The target is a TolC family protein from Flavobacteriaceae.

Target sequence: MLLKITAIKKLNLELAERIEHKNQVKFFEGISSSFDLRQAQTQLYSAQQEYLQAMLDIINKKAELDAILSTLNN

Starting nanobody, numbered sequentially along the chain: QVQLVESGGGLVQAGGSLRLSCAASGILVINYPMAWYRQDPGKQRALVARIMMSGLTYYDDSVKGRFTISRDNAKNTVHLQMNSLKPEDTAVYYCNAGRVGSPNPYWGQGTQVTVSS

Structure prediction before any mutation:
Amino acid sequence: MLLKITAIKKLNLELAERIEHKNQVKFFEGISSSFDLRQAQTQLYSAQQEYLQAMLDIINKKAELDAILSTLNN
Amino acid sequence: QVQLVESGGGLVQAGGSLRLSCAASGILVINYPMAWYRQDPGKQRALVARIMMSGLTYYDDSVKGRFTISRDNAKNTVHLQMNSLKPEDTAVYYCNAGRVGSPNPYWGQGTQVTVSS
């Protein structure tokens, strides 16, 4: 379950990264406004945080399981 | 406290190669979008290459096929492999780490690359 969630979050991150880069290029070329770029960057920031949280959830779950296994072996 | 330290710059003849390194402390390079910028005298810093948190890479058109950005997680470094160097590649190269929306992107001190004809 957590690995599937992390894979989905990574795909969402990739999409947000592609959109932000496309808007950055348009902004440098004078085709789009700084507002459009800022909107794409806000979505990218959200996708970054969600991906990092998904990775943290895996680390926390592994630590929880290790603690349970240690208790059972005692 | 984050620190980015560039190395690998220098003087090289046209057609030659250099490998720039950016050693990070205080952050893990895998958790940040990383980039190389370069600055010509009297001009603003220009993006050369980006490597995103997902691993996607982007390059300025002037360097595509000649430069490669990469991440070394074991050494916590980012590299820029620069091949087929041209005199117009002469610049100060800066390493950058910054999540979009973060108030404080991190910059290195820069490393000089000089390509003689």

All structures and outcomes here were computed by a structural model and have not been checked by experiment.

## Design 1

Y58F+S102P gave higher predicted affinity and became the parent sequence. In CDR2, Y58 had rested against target H21; without the hydroxyl, the ring also lay against target R18. In CDR3, P102 grazed target Y45, where serine had made no steady contact. Binder R50 also gained a hydrogen bond to target Q24. Either edit could have been responsible.

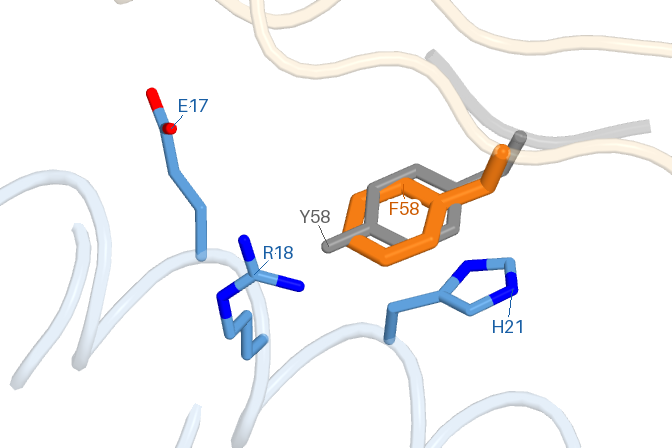
Y58F beside target E17, R18 and H21, with the old side chain gray, the new one orange and target residues blue. Throughout, dashed lines are the polar contacts of just the one model drawn; some don't hold up in repeat predictions, and the text doesn't count them.

## Design 2

With S54P+G101Y, predicted affinity was far lower, and the model could not place the nanobody reliably. S54 in CDR2 had touched target L13 and hydrogen-bonded to E17 through both backbone and side chain, and proline can donate neither bond. Tyrosine also added bulk in CDR3, where G101 had only brushed target Y45.

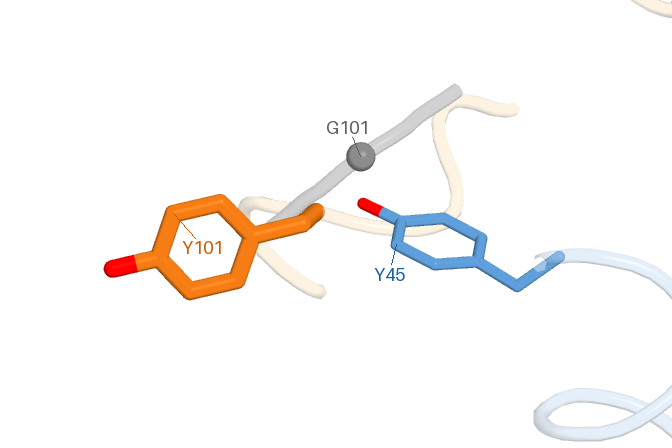
G101Y near target Y45, overlaid on the parent's pose.

## Design 3

Predicted affinity was higher with P33Q+V100G, and both edits were carried forward. V100 in CDR3 had only skimmed the target helix from Y45 to L52, whereas G100 made a backbone hydrogen bond to target Q48. Losing the side chain may have let the loop approach more closely. In CDR1, Q33 kept proline's faint contact with Q48 and also grazed target E20 and L44.

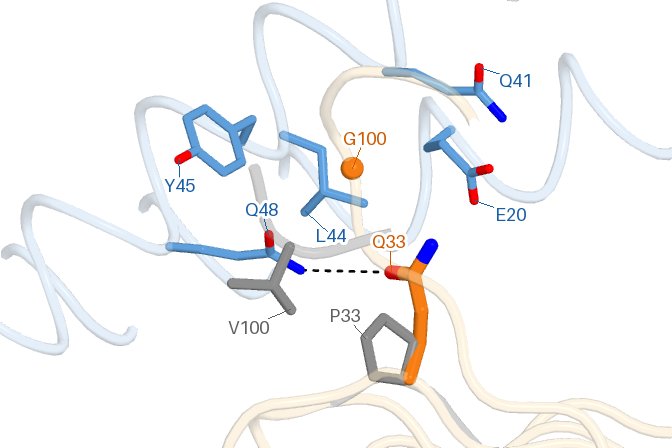
V100G+P33Q near target E20, L44 and Q48, with the old binder overlaid on the new pose.

## Design 4

N31D+F58Y lowered predicted affinity, so the parent sequence stayed. Position 31 in CDR1 brushed target L52 with either side chain. Restoring tyrosine at 58 kept the contact with target H21 but lost R18, mirroring design 1. That suggested a preference for phenylalanine, though the new charge near a leucine may also have mattered.

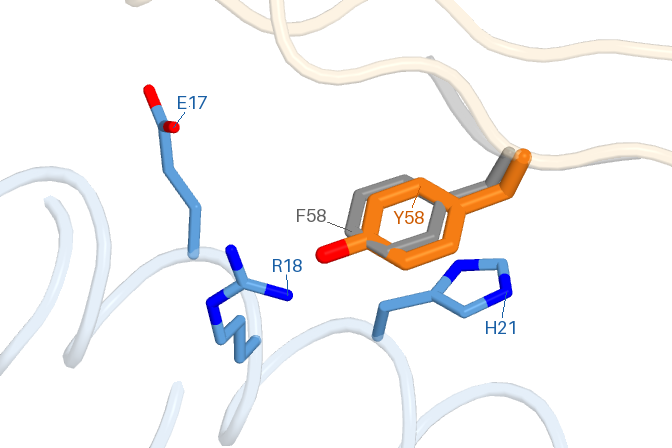
F58Y beside target E17, R18 and H21.

## Design 5

Q33E+S54G left predicted affinity far lower, with no dependable binding mode. Glycine removed the hydroxyl that had bonded to target E17, while E33 brought a negative charge near target E20. Either could have destabilized the complex.

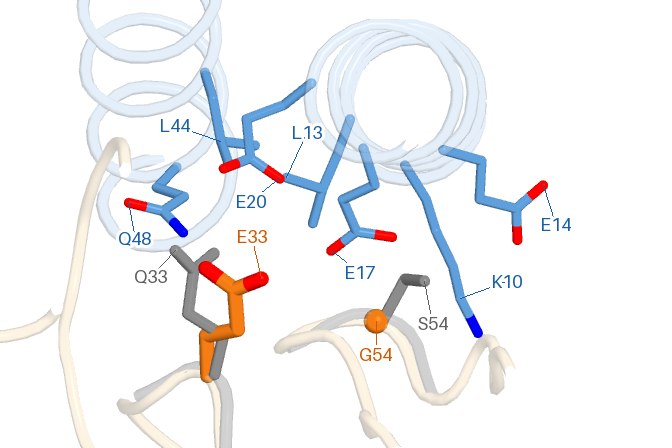
S54G+Q33E near target L13, E17, E20 and Q48, overlaid on the parent's pose.

## Design 6

For R50K+L56D, both in CDR2, predicted affinity was far lower and the placement uncertain. R50 had formed a salt bridge with target E20 and hydrogen bonds to H21 and Q24, a network that lysine's single amino group would struggle to reproduce. L56 had lain against target E14 and R18, so aspartate put a short, acidic side chain beside a glutamate.

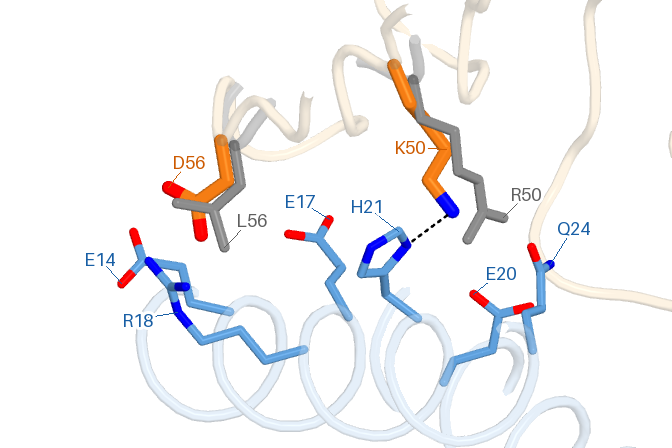
R50K+L56D near target E14, R18, E20, H21 and Q24.

## Design 7

R50H+R99I also gave far lower predicted affinity. Histidine, shorter and mostly neutral, lost the salt bridge to target E20 and only grazed H21 and Q24. In CDR3, I99 sat more firmly on target Y45 than arginine had, so the lost R50 network seemed the likelier cause.

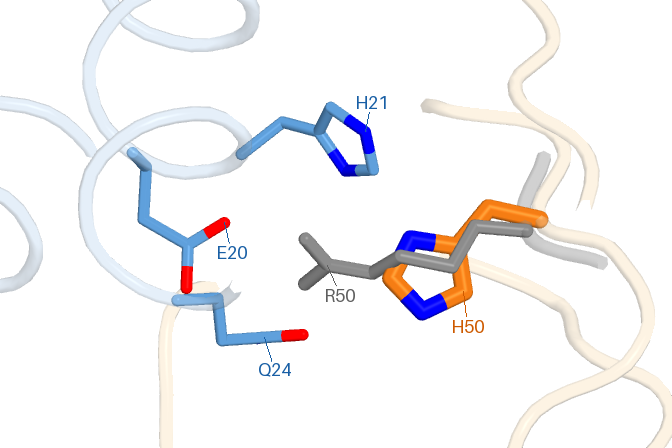
R50H beside target E20, H21 and Q24.

## Design 8

Predicted affinity was far lower for R50W+S54L, and no convincing complex emerged. Tryptophan offered no positive charge to target E20, and leucine no hydroxyl to E17. Both acidic residues would thus have faced larger, greasier side chains.

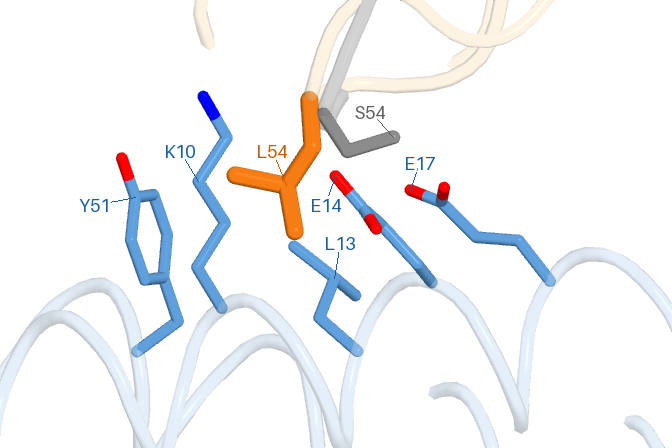
S54L near target L13, E14 and E17, overlaid on the parent's pose.

## Design 9

Q33M+R50L made predicted affinity far lower and left the binding mode unresolved. Q33 had made only light contacts, so the larger cost probably came from L50, which could not replace arginine's polar bonds to target E20, H21 and Q24.

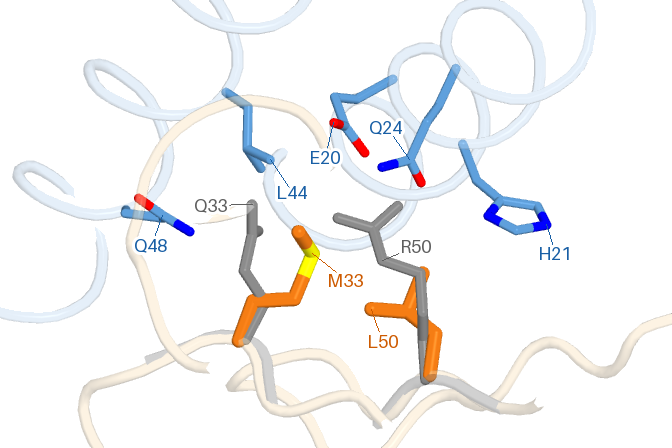
R50L+Q33M near target E20, H21, Q24 and Q48, overlaid on the parent's pose.

## Design 10

With F58Q+G100N, predicted affinity ended far below that of the parent sequence. Q58 still touched target H21 but no longer R18. N100 kept the backbone bond to target Q48 and added contact with L44. Elsewhere, binder R50 lost its bond to H21 and M53 its contact with target L13, despite some new packing by binder N31 and S54. The ring at 58 may have helped seat CDR2.

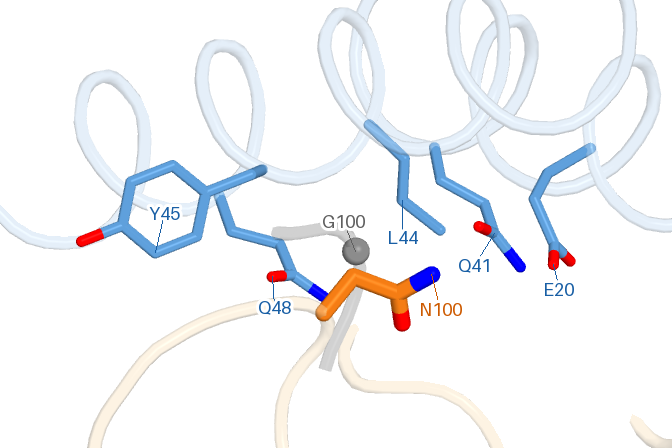
G100N near target L44, Y45 and Q48.

## Design 11

R50K+G100N gave lower predicted affinity. K50 hydrogen-bonded to target H21 but lost E20 and Q24, and N100 touched target L44 without the backbone bond to Q48. Binder L56 and F58 also lost contacts, while N31, M53 and S54 gained some. The milder drop here suggested that L56D had contributed in design 6, and F58Q in design 10.

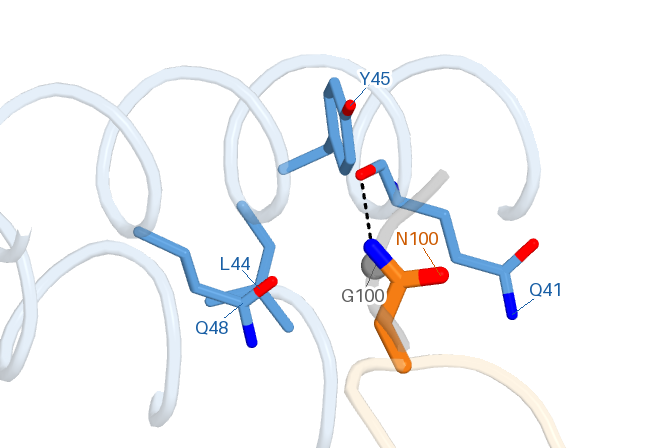
G100N beside target Q41, L44, Y45 and Q48.

## Design 12

Predicted affinity was far lower with R50E+G101T, and the model found no trustworthy arrangement. Reversing the charge at 50 would have turned attraction to target E20 into repulsion. Threonine added a branched side chain where G101 had skimmed target Q41 and Y45, but its effect could not be separated.

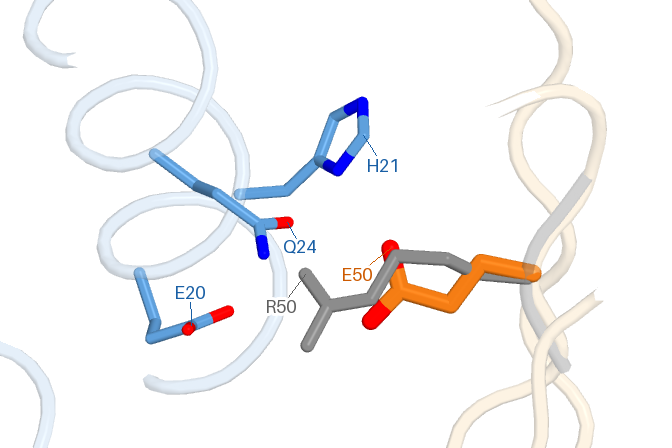
R50E near target E20, H21 and Q24, overlaid on the parent's pose.

## Design 13

S54F+R99L resulted in far lower predicted affinity. The nanobody shifted, with F54 lying against target L13, Q48, Y51 and L52 and making a backbone bond to K10. Binder positions 53 and 54 both lost their hydrogen bonds to target E17, and L99 made no steady contact. The ring apparently displaced M53 from L13 and L52 at the expense of the loop's polar anchor.

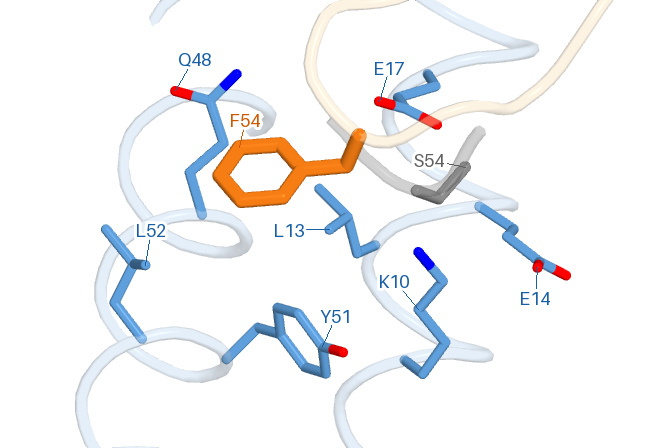
F54 from the S54F edit among target K10, L13, E17, Y51 and L52.

## Design 14

M53I+G101N gave higher predicted affinity and became the new parent sequence. In CDR2, I53 retained methionine's backbone bond to target E17 and its packing against L13, Q48 and L52, while adding Y51. A rigid, branched side chain plausibly suited this largely hydrophobic patch. N101 settled against target Y45, which glycine had only brushed, and binder N31 closed onto L52. Neither edit was tested alone.

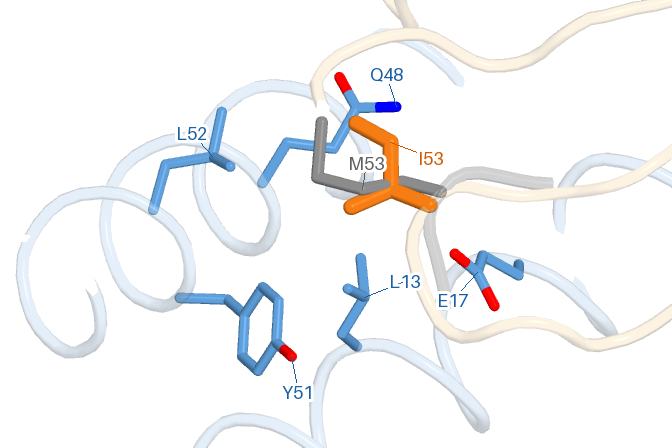
M53I among target L13, E17, Q48, Y51 and L52.

## Design 15

With L56Y+R99F, predicted affinity was far lower. Y56 kept target R18 but lost E14. F99 extended arginine's contacts with target Y45 and Q48 to Q41 and L44, and made a backbone bond to Q48; binder N101 also bonded to target Q49. However, the hydrogen bonds from binder Q33 to Q48 and framework Y37 to target Q24 disappeared, as did the N31 contact with L52. The rings may have disturbed the wider fit.

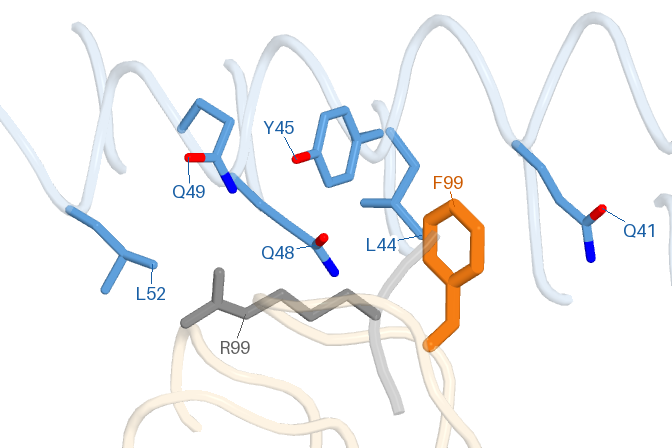
R99F near target Q41, L44, Y45 and Q48.

## Design 16

L56Q+F58L left predicted affinity far lower. Q56 made new hydrogen bonds to target E17, R18 and the E14 backbone, while L58 kept H21 but lost R18. Binder R50 lost its salt bridge to E20 and its bond to H21, and Y37 its bond to Q24. The new, probably exposed bonds seemed a poor exchange for that network.

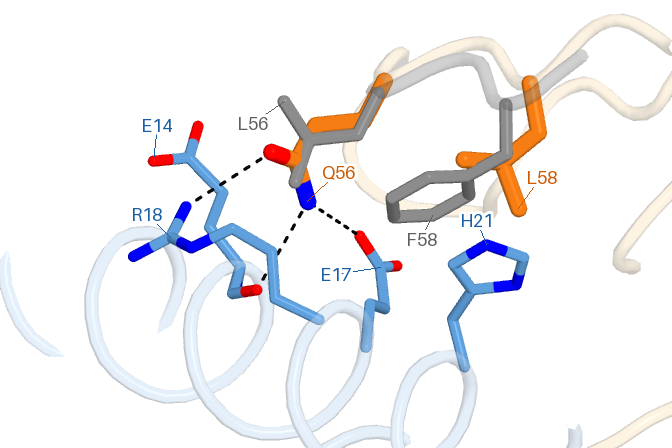
L56Q+F58L beside target E14, E17, R18 and H21.

## Design 17

Predicted affinity was about the same with S54T+R99T, and the parent sequence was retained. Threonine at 54 preserved the backbone and hydroxyl bonds to target E17 and added packing against K10, E14 and E17. T99 kept target Y45 but lost Q48, and binder L56 lost E14. The edits may have been individually neutral or may have offset each other.

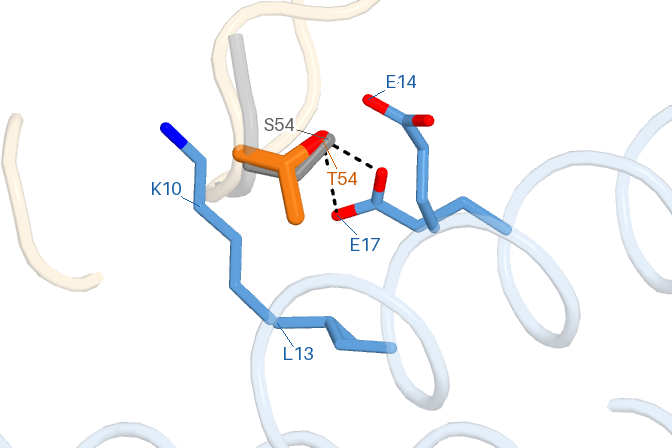
S54T beside target K10, L13, E14 and E17.

## What the predictions favor

Design 14 was the best overall, carrying P33Q+M53I+Y58F+V100G+G101N+S102P. Its interface was modelled with confidence, and its predicted affinity was far higher than that of the starting nanobody.

Final sequence: QVQLVESGGGLVQAGGSLRLSCAASGILVINYQMAWYRQDPGKQRALVARIMISGLTFYDDSVKGRFTISRDNAKNTVHLQMNSLKPEDTAVYYCNAGRGNPPNPYWGQGTQVTVSS

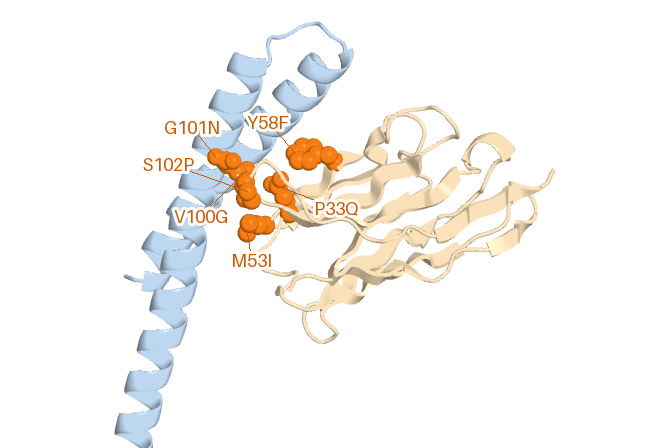
The final complex, with the target pale blue, the binder pale orange and side chains that differ from the start shown as orange spheres.

The predictions favored a CDR2 anchored on the target's acidic helix face. That meant arginine at binder position 50 for target E20, H21 and Q24, and serine or threonine at 54 for E17. Around these, they favored isoleucine at 53 for the L13, Y51 and L52 patch, leucine at 56 against E14 and R18, and phenylalanine at 58 across R18 and H21.

On the target's other helix, the favored binder had Q33 and the G100 backbone bonding to Q48, with N101 against Y45. Position 99 accepted arginine or, alongside T54, threonine.

Because edits came in pairs, these preferences remain inferences. The changes to avoid appeared to be replacing R50, L56 or F58, removing the hydroxyl at 54, and placing acidic side chains near target E14 or E20. Extra local contacts did not raise predicted affinity when the bonds to E17 or E20 were lost.